Engineer: The target is a DUF503 domain-containing protein from Mesotoga: MHVGYVTYLLRLYGISSLKEKRSIIRPILSDLRRNFNASVVETGKHDSKLEAEITVSMVACKRSELDSLFQSVWQRMIWNGVEVYGEEGEIW

The starting binder is a nanobody, numbered sequentially rather than by an antibody scheme: EVQLVESGGGLVQPGGSLRLSCAASGFTRRPFMMSWVRQAPGKGLEWIGRIRLGADTDYNPSLKSLVTISRDNSKNTLYLQMNSLRAEDTATYYCATGVTGIGGEIGFAYWGQGTTVTVSS

Co-folded model of the target and the binder:
């Protein structure tokens, strides 16, 4: 049994207010929570209109399963139209 | 600041083996995905493969039988093992990570300076 997390660093475009940022980020958080058995939290960059930081944690029986799941999270973020410029994490 | 530093390149005879290393520093944690890319003299970039945080790998199909990618998360170090080297494997070898823009296999935010491998009889 393994536990891991990945923090995804997002670049946002065309955002003029933090209210507008939340209208983009909230649906992404909901989508991830609905489609993955995961804990999903915005963990940084809260005061930035240009960036966001979302951390996702999961458990699985195999490390390779965690790799596939975190890759799938990345793909869903791309489909939601945000740029992911970094991903960093840990797997135990 | 993020740094990727390759090492282990050099002159090797045909049929020989070599292990390249890439030391990563300046990340808050560990990069989820790290890649190897090479560039032969006068040629374009050729993607070799990638490894994820849990050690899952994907390889360029044309190179899959010749190379093995691994990582040591405790040292934040990426490795490339190459076997049965041929003159056509002469190249500068780069490690890379991070994605910039809507990307292909070579659209990375961070690159090492490269390490040169020369295969010559």
């Amino acid at each position: 049994m393994h536990v891991g997390y990945v923090t995804y660093l997002l670049r946002l475009y065309g955002i003029s207010s933090l209210k507008e940022k939340r209208s983009i980020i909230r649906p992404i958080l909901s989508d991830l929570r609905r489609n993955f058995n995961a804990s999903v939290v915005e963990t940084g960059k809260h005061d930035s209109k240009l960036e966001a930081e979302i951390t996702v944690s999961m458990v699985a029986c195999k490390r390779s399963e965690l790799d596939s799941l975190f890759q799938s999270v990345w793909q869903r973020m791309i489909w939601n139209g945000v740029e992911v410029y970094g991903e960093e994490g840990e797997i135990w | 600041e993020v740094q990727l530093v390759e090492s282990g390149g050099g002159l090797v005879q045909p049929g020989g083996s070599l292990r390249l290393s890439c030391a990563a520093s300046g990340f808050t944690r560990r990069p989820f995905m790290m890649s190897w890319v090479r560039q032969a003299p006068g040629k374009g970039l050729e993607w070799i493969g990638r490894i994820r945080l849990g050690a899952d790998t994907d390889y360029n199909p044309s190179l899959k039988s010749l190379v093995t990618i691994s990582r040591d998360n405790s040292k934040n170090t990426l490795y490339l093992q190459m076997n049965s080297l041929r003159a056509e494997d002469t190249a500068t070898y780069y490690c890379a990570t991070g994605v910039t823009g809507i990307g292909g296999e070579i659209g990375f935010a961070y690159w090492g300076q490269g390490t040169t491998v020369t295969v010559s009889s």

Where does it sit?

Analyst: Against the target's strand from Glu87 to Ile91 and the helix carrying Asp67, Phe70 and Gln71. CDR1 pairs with the strand through backbone hydrogen bonds, while CDR2 reaches both strand and helix. All structures and effects on binding here are computed predictions, not measurements.

Engineer: Tell me if I102T compromises binding.

Analyst: No, predicted binding is about the same. Ile102 in CDR3 has no consistent partner, and the smaller, polar threonine only grazes target Ile78. The starting design remains the current lead.

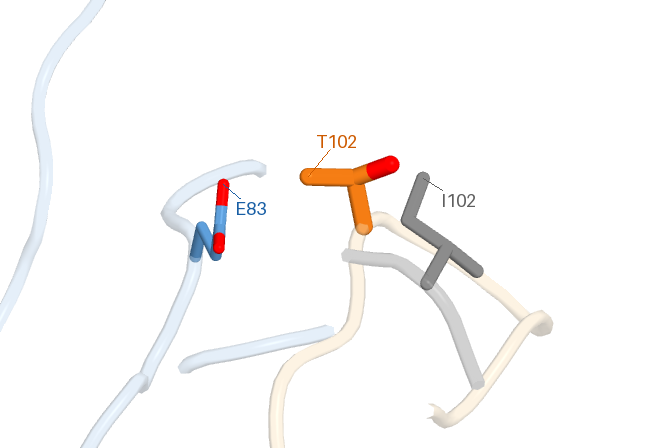
I102T is shown with target Glu83, with the old side chain gray, the new one orange and target residues blue. Here and below, any dashes link polar atoms that lie close in one sampled model; only those that persist from model to model count as bonds in the text.

Engineer: Suppose someone swapped in F32P. Would that be an upgrade?

Analyst: No, a large predicted downgrade. Phe32 in CDR1 rests against target Val6, Asp67, Phe70 and Glu87, and pairs its backbone with Glu87. The proline candidate cannot be placed reliably. Proline lacks both the aromatic ring and a backbone NH, so packing and strand pairing could each suffer.

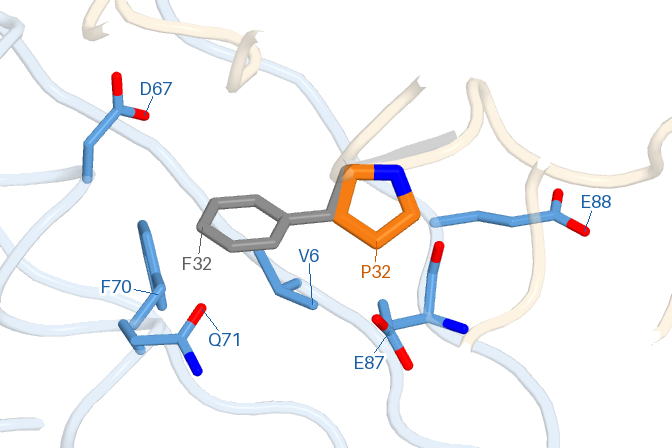
F32P is overlaid on the earlier pose beside target Val6, Phe70 and Glu87.

Engineer: Is F27H+L53N+T100N an upgrade?

Analyst: No, predicted binding falls steeply, with no dependable pose. In the current lead, Phe27 leans on target Glu88, Leu53 covers target Gly89 through Ile91, and Thr100 brushes target Glu83. Making two hydrophobic side chains polar may cost packing, but no mutation can be blamed individually.

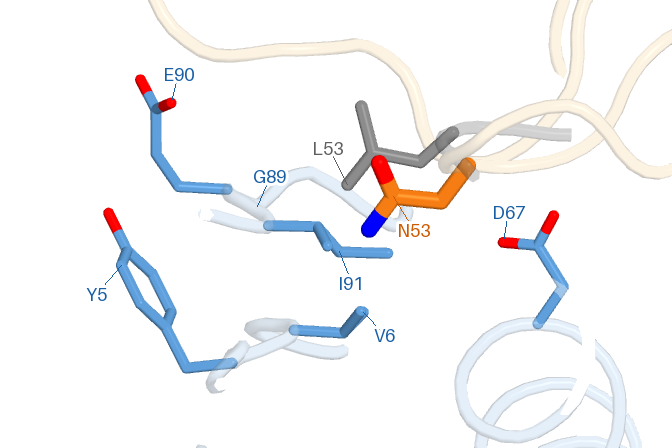
L53N is overlaid on the earlier pose beside target Gly89, Glu90 and Ile91.

Engineer: Tell me if L53G alone compromises binding.

Analyst: Yes, severely, in the prediction. Glycine removes the CDR2 side chain lying on target Gly89, Glu90 and Ile91, and the binder's placement becomes uncertain. With these particular neighbours, the loop may depend on leucine's packing or its lower flexibility.

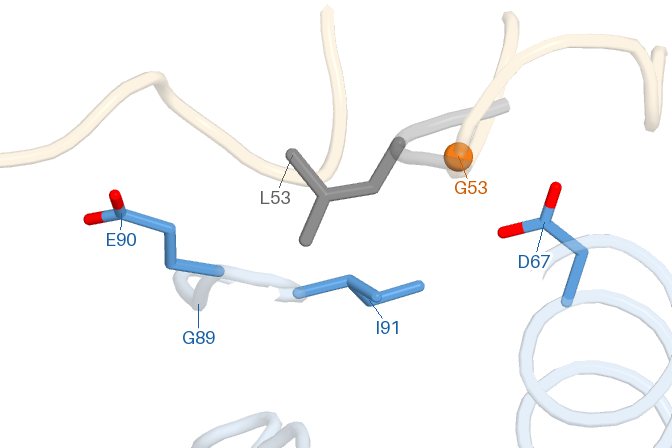
L53G is shown with target Asp67, Gly89, Glu90 and Ile91.

Engineer: Suppose we swapped in M33V+V99E+I102T. Would binding improve?

Analyst: Yes, this is a predicted upgrade and becomes the current lead. Binder Val33 keeps methionine's light touch on target Gln71 and adds Glu87. Binder position 99 goes from grazing target Val84 and Tyr85 to grazing Trp74, Val84 and Glu87, while Thr102 brushes target Ile78. Such faint contacts don't explain the gain. I102T was neutral alone, and the other two mutations aren't separated.

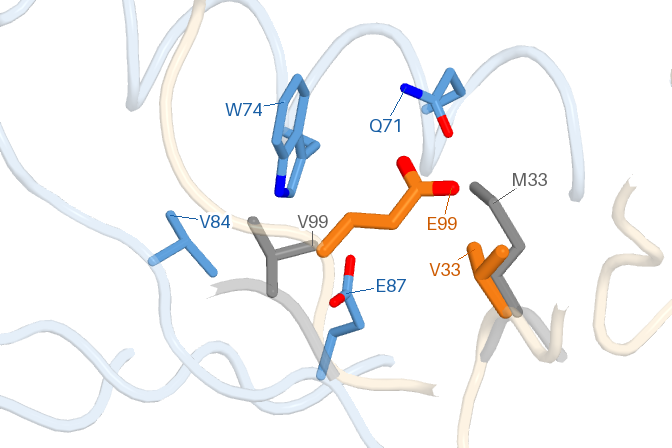
V99E and M33V are shown with target Gln71, Trp74, Val84 and Glu87.

Engineer: Is E99R an upgrade on that?

Analyst: Yes, a computed upgrade, and it is carried forward. Where glutamate made only glancing contacts, this CDR3 arginine lies against target Trp74 and Glu87, forms a salt bridge with Glu87 and hydrogen-bonds to Gln71. Binder Arg52 meanwhile loses its hold on Gln71. Better packing and removing a negative charge near Glu87 plausibly outweigh that loss.

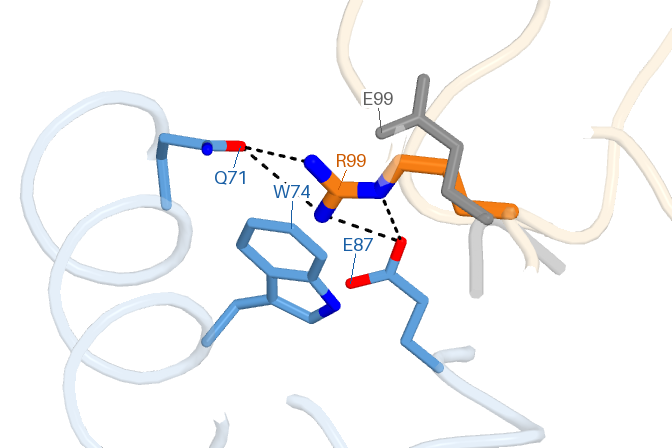
E99R is shown with target Gln71, Trp74 and Glu87.

Engineer: Tell me if R30S compromises binding.

Analyst: Yes, expected binding drops sharply. Binder Arg30 pairs its backbone with target Gly89 and lies along Glu90, forming a salt bridge. Short, neutral serine cannot replace that bridge, which may be why no reliable pose emerges.

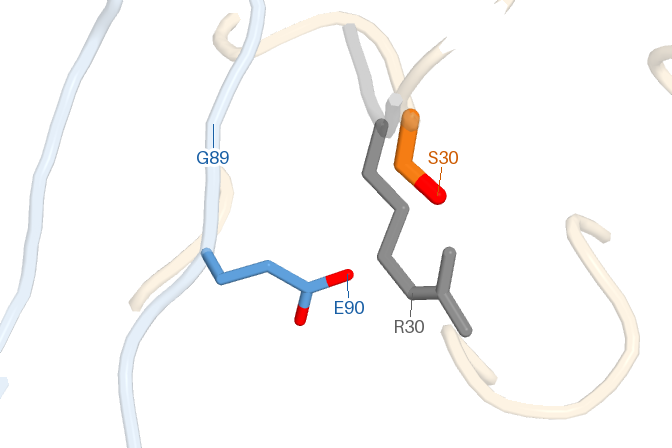
R30S is overlaid on the earlier pose beside target Gly89 and Glu90.

Engineer: Would swapping in P31N be an upgrade?

Analyst: No, a major predicted downgrade, with the pose in doubt. Binder Pro31 only skims target Glu87 and Glu88, so contacts explain little. Its rigid ring may hold the neighbouring Arg30 and Phe32 in shape for strand pairing.

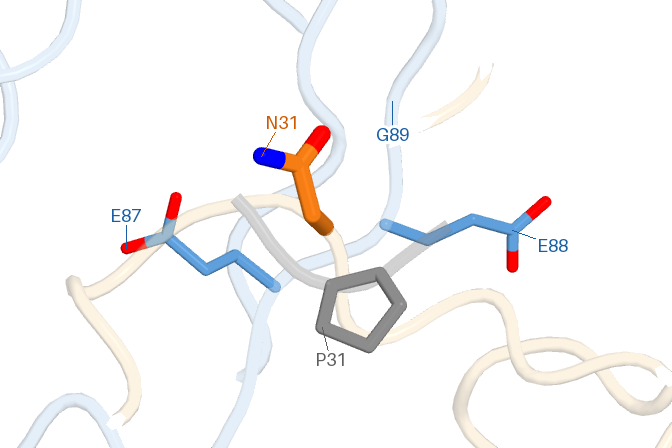
P31N is shown with target Glu87, Glu88 and Gly89.

Engineer: Is G103I an upgrade?

Analyst: No, a modelled downgrade. Gly103 in CDR3 has no lasting target contact, whereas isoleucine settles against target Trp74. That added contact doesn't explain the decline; perhaps a branched residue restricts a loop shape that glycine allows.

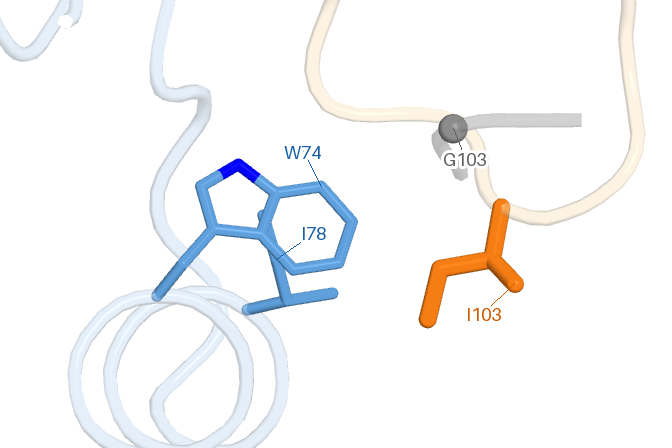
G103I is shown with target Trp74 and Ile78.

Engineer: Tell me if G54E compromises binding.

Analyst: Yes, it is predicted to be far weaker, without a trustworthy pose. Binder Gly54 hydrogen-bonds through its backbone to target Asp67. Glutamate probably crowds this turn, and it brings a negative charge toward an acidic partner.

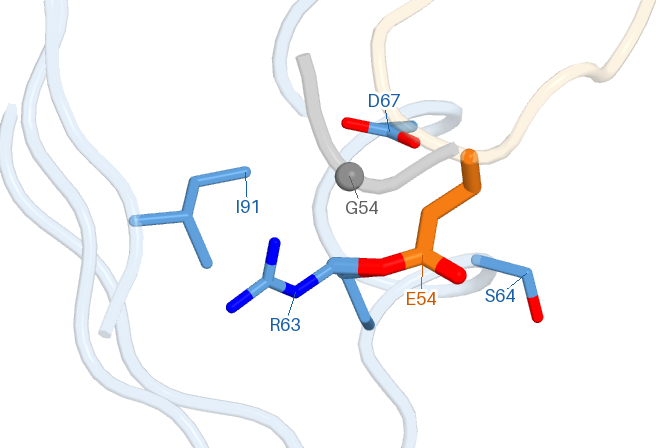
G54E is shown with target Arg63, Ser64, Asp67 and Ile91.

Engineer: Suppose someone swapped in R29H+P31H+G54R. Would that help?

Analyst: No, computed binding is much worse, and the placement is unresolved. Binder Arg29 had lain across target Tyr5, Thr7, Glu88 and Gly89. The candidate also replaces Pro31 and Gly54, each already sensitive alone, so disturbed loop shape is plausible, though the three effects can't be untangled.

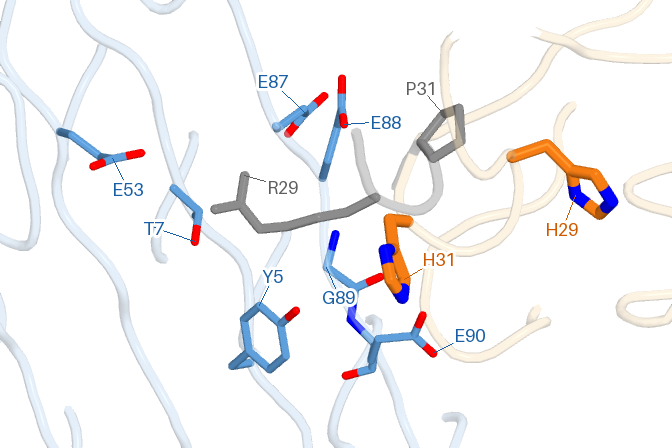
R29H and P31H are overlaid on the earlier pose beside target Tyr5, Thr7 and Glu88.

Engineer: Is F32H an upgrade?

Analyst: No, a large downgrade in the prediction, again with no settled pose. Histidine keeps a ring and a backbone NH but is smaller and more polar. That suggests the patch around target Val6 and Phe70 prefers a hydrophobic partner.

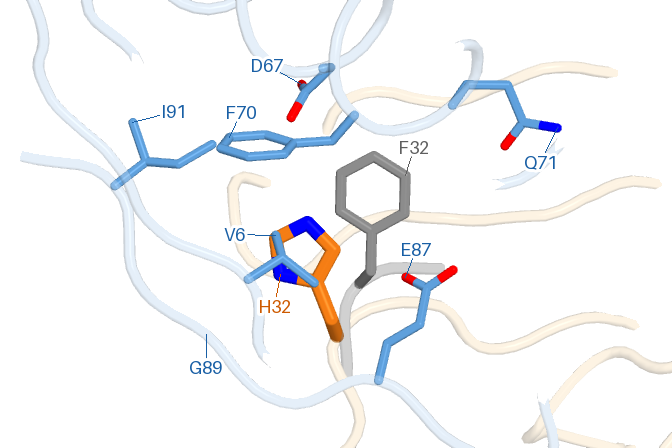
F32H is shown with target Val6, Phe70, Glu87 and Ile91.

Engineer: Tell me if R52F+L53G+R99S compromises binding.

Analyst: It doesn't; it strengthens predicted binding and becomes the current lead. Binder Phe52 covers target Asp67 and Gln71, where arginine covered only Asp67. Binder Gly53 gives up leucine's strand packing and just brushes target Asp67 and Ile91. Binder Ser99 loses arginine's bonds to target Gln71 and Glu87, but stays against Trp74 and adds a backbone hydrogen bond to it.

Elsewhere, binder Phe32 leaves target Asp67 and gains Glu88, Gly89 and Ile91, while Thr28 loses its bond to target Glu88 and Arg29 its contact with target Gly89. Phe32 may be taking over leucine's surface, which would explain why L53G is tolerated here despite failing alone. The gain belongs to the combination.

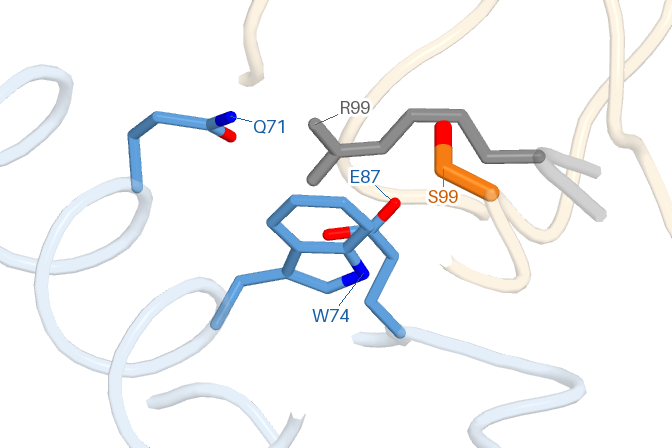
R99S is shown with target Gln71, Trp74 and Glu87.

Engineer: Would swapping in F27I+F32R+D56T be an upgrade?

Analyst: No, a steep predicted downgrade. Binder Ile27 loses phenylalanine's contact with target Glu88. Binder Arg32 keeps the backbone pairing and gains a salt bridge to target Glu87 and a hydrogen bond to Gln71, but lets go of Glu88, Gly89 and Ile91. Binder Thr56 replaces a like-charge encounter with target Asp67 with an extra hydrogen bond. The binder also loses Arg29's backbone bond to Glu88 and Val33's packing on Glu87. The new polar bonds apparently cannot offset a poorer fit along the strand.

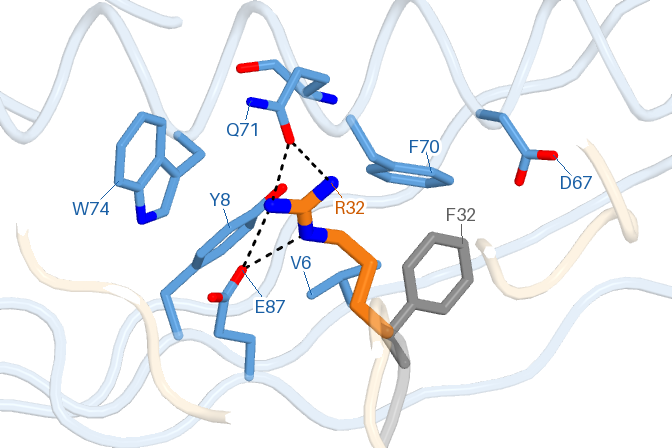
F32R is shown with target Val6, Phe70, Gln71 and Glu87.

Engineer: Is R29S+R30H+G53H an upgrade?

Analyst: No, a computed downgrade. Both CDR1 positions keep their backbone bonds, but the salt bridges from Arg29 to target Glu53 and Glu88, and from Arg30 to target Glu90, disappear, as does Arg29's packing on target Tyr5 and Thr7. Binder Ser29 gains a hydrogen bond to target Gly89, and His53 sits against target Glu90 and Ile91, bonding to the latter's backbone. The lost charge pairing may outweigh these additions.

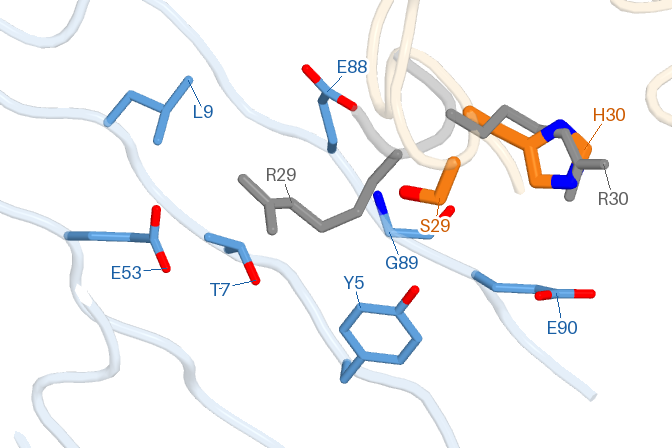
R29S and R30H are shown with target Glu53, Glu88, Gly89 and Glu90.

Engineer: Tell me if F27H+F32R+G101I compromises binding.

Analyst: Yes, heavily, by prediction, and no convincing pose remains. The binder loses both phenylalanines lining the target strand, and adds bulk where Gly101 grazed target Trp74 and Ile78. Losing Phe32 is a likely contributor, given its single mutations, but this candidate doesn't isolate it.

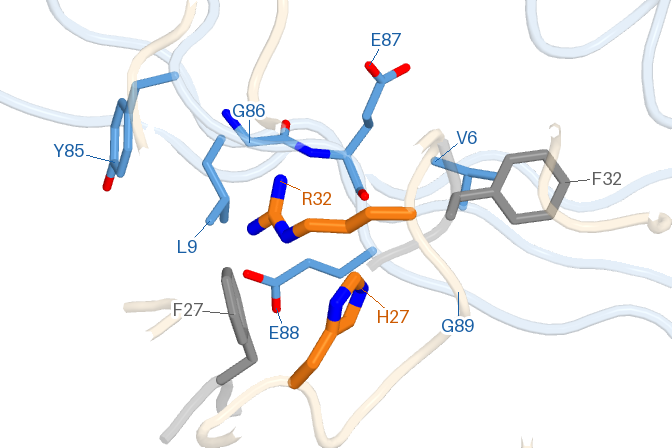
F32R and F27H are overlaid on the earlier pose beside target Val6, Glu87 and Glu88.

Engineer: Which design is best overall?

Analyst: The one carrying M33V+R52F+L53G+V99S+I102T, which has a confidently modelled interface and is predicted to bind far better than the start: EVQLVESGGGLVQPGGSLRLSCAASGFTRRPFVMSWVRQAPGKGLEWIGRIFGGADTDYNPSLKSLVTISRDNSKNTLYLQMNSLRAEDTATYYCATGSTGTGGEIGFAYWGQGTTVTVSS

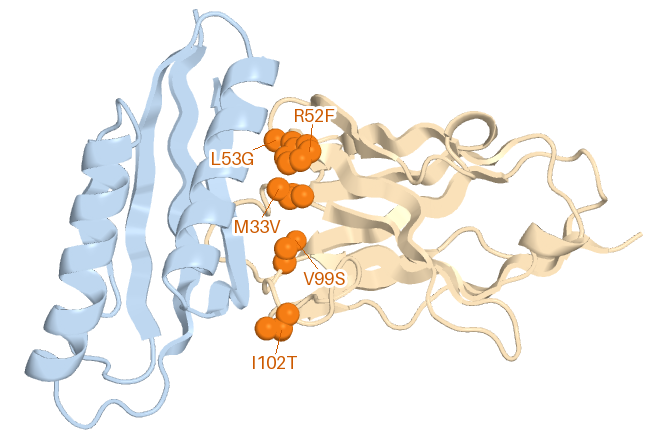
The final complex shows the target in pale blue and the binder in pale orange, with side chains that differ from the start as orange spheres.

Engineer: So what does this target want from a binder?

Analyst: The predictions favor a CDR1 paired with the target's acidic strand: hydrophobic Phe32 against target Val6 and Phe70, rigid Pro31 beside it, and Arg29 and Arg30 meeting target glutamates. Binder Phe27 adds packing, though it is never varied alone. In CDR2, they favor Gly54, with the backbone of positions 54 to 56 holding target Asp67. Binder Phe52, Gly53 and Ser99 are favored as a set, with Phe52 on target Asp67 and Gln71 and Ser99 on target Trp74.

They argue against polar residues or proline at binder position 32, removing the CDR1 arginines, adding bulk at 54 or 103, and trimming Leu53 on its own.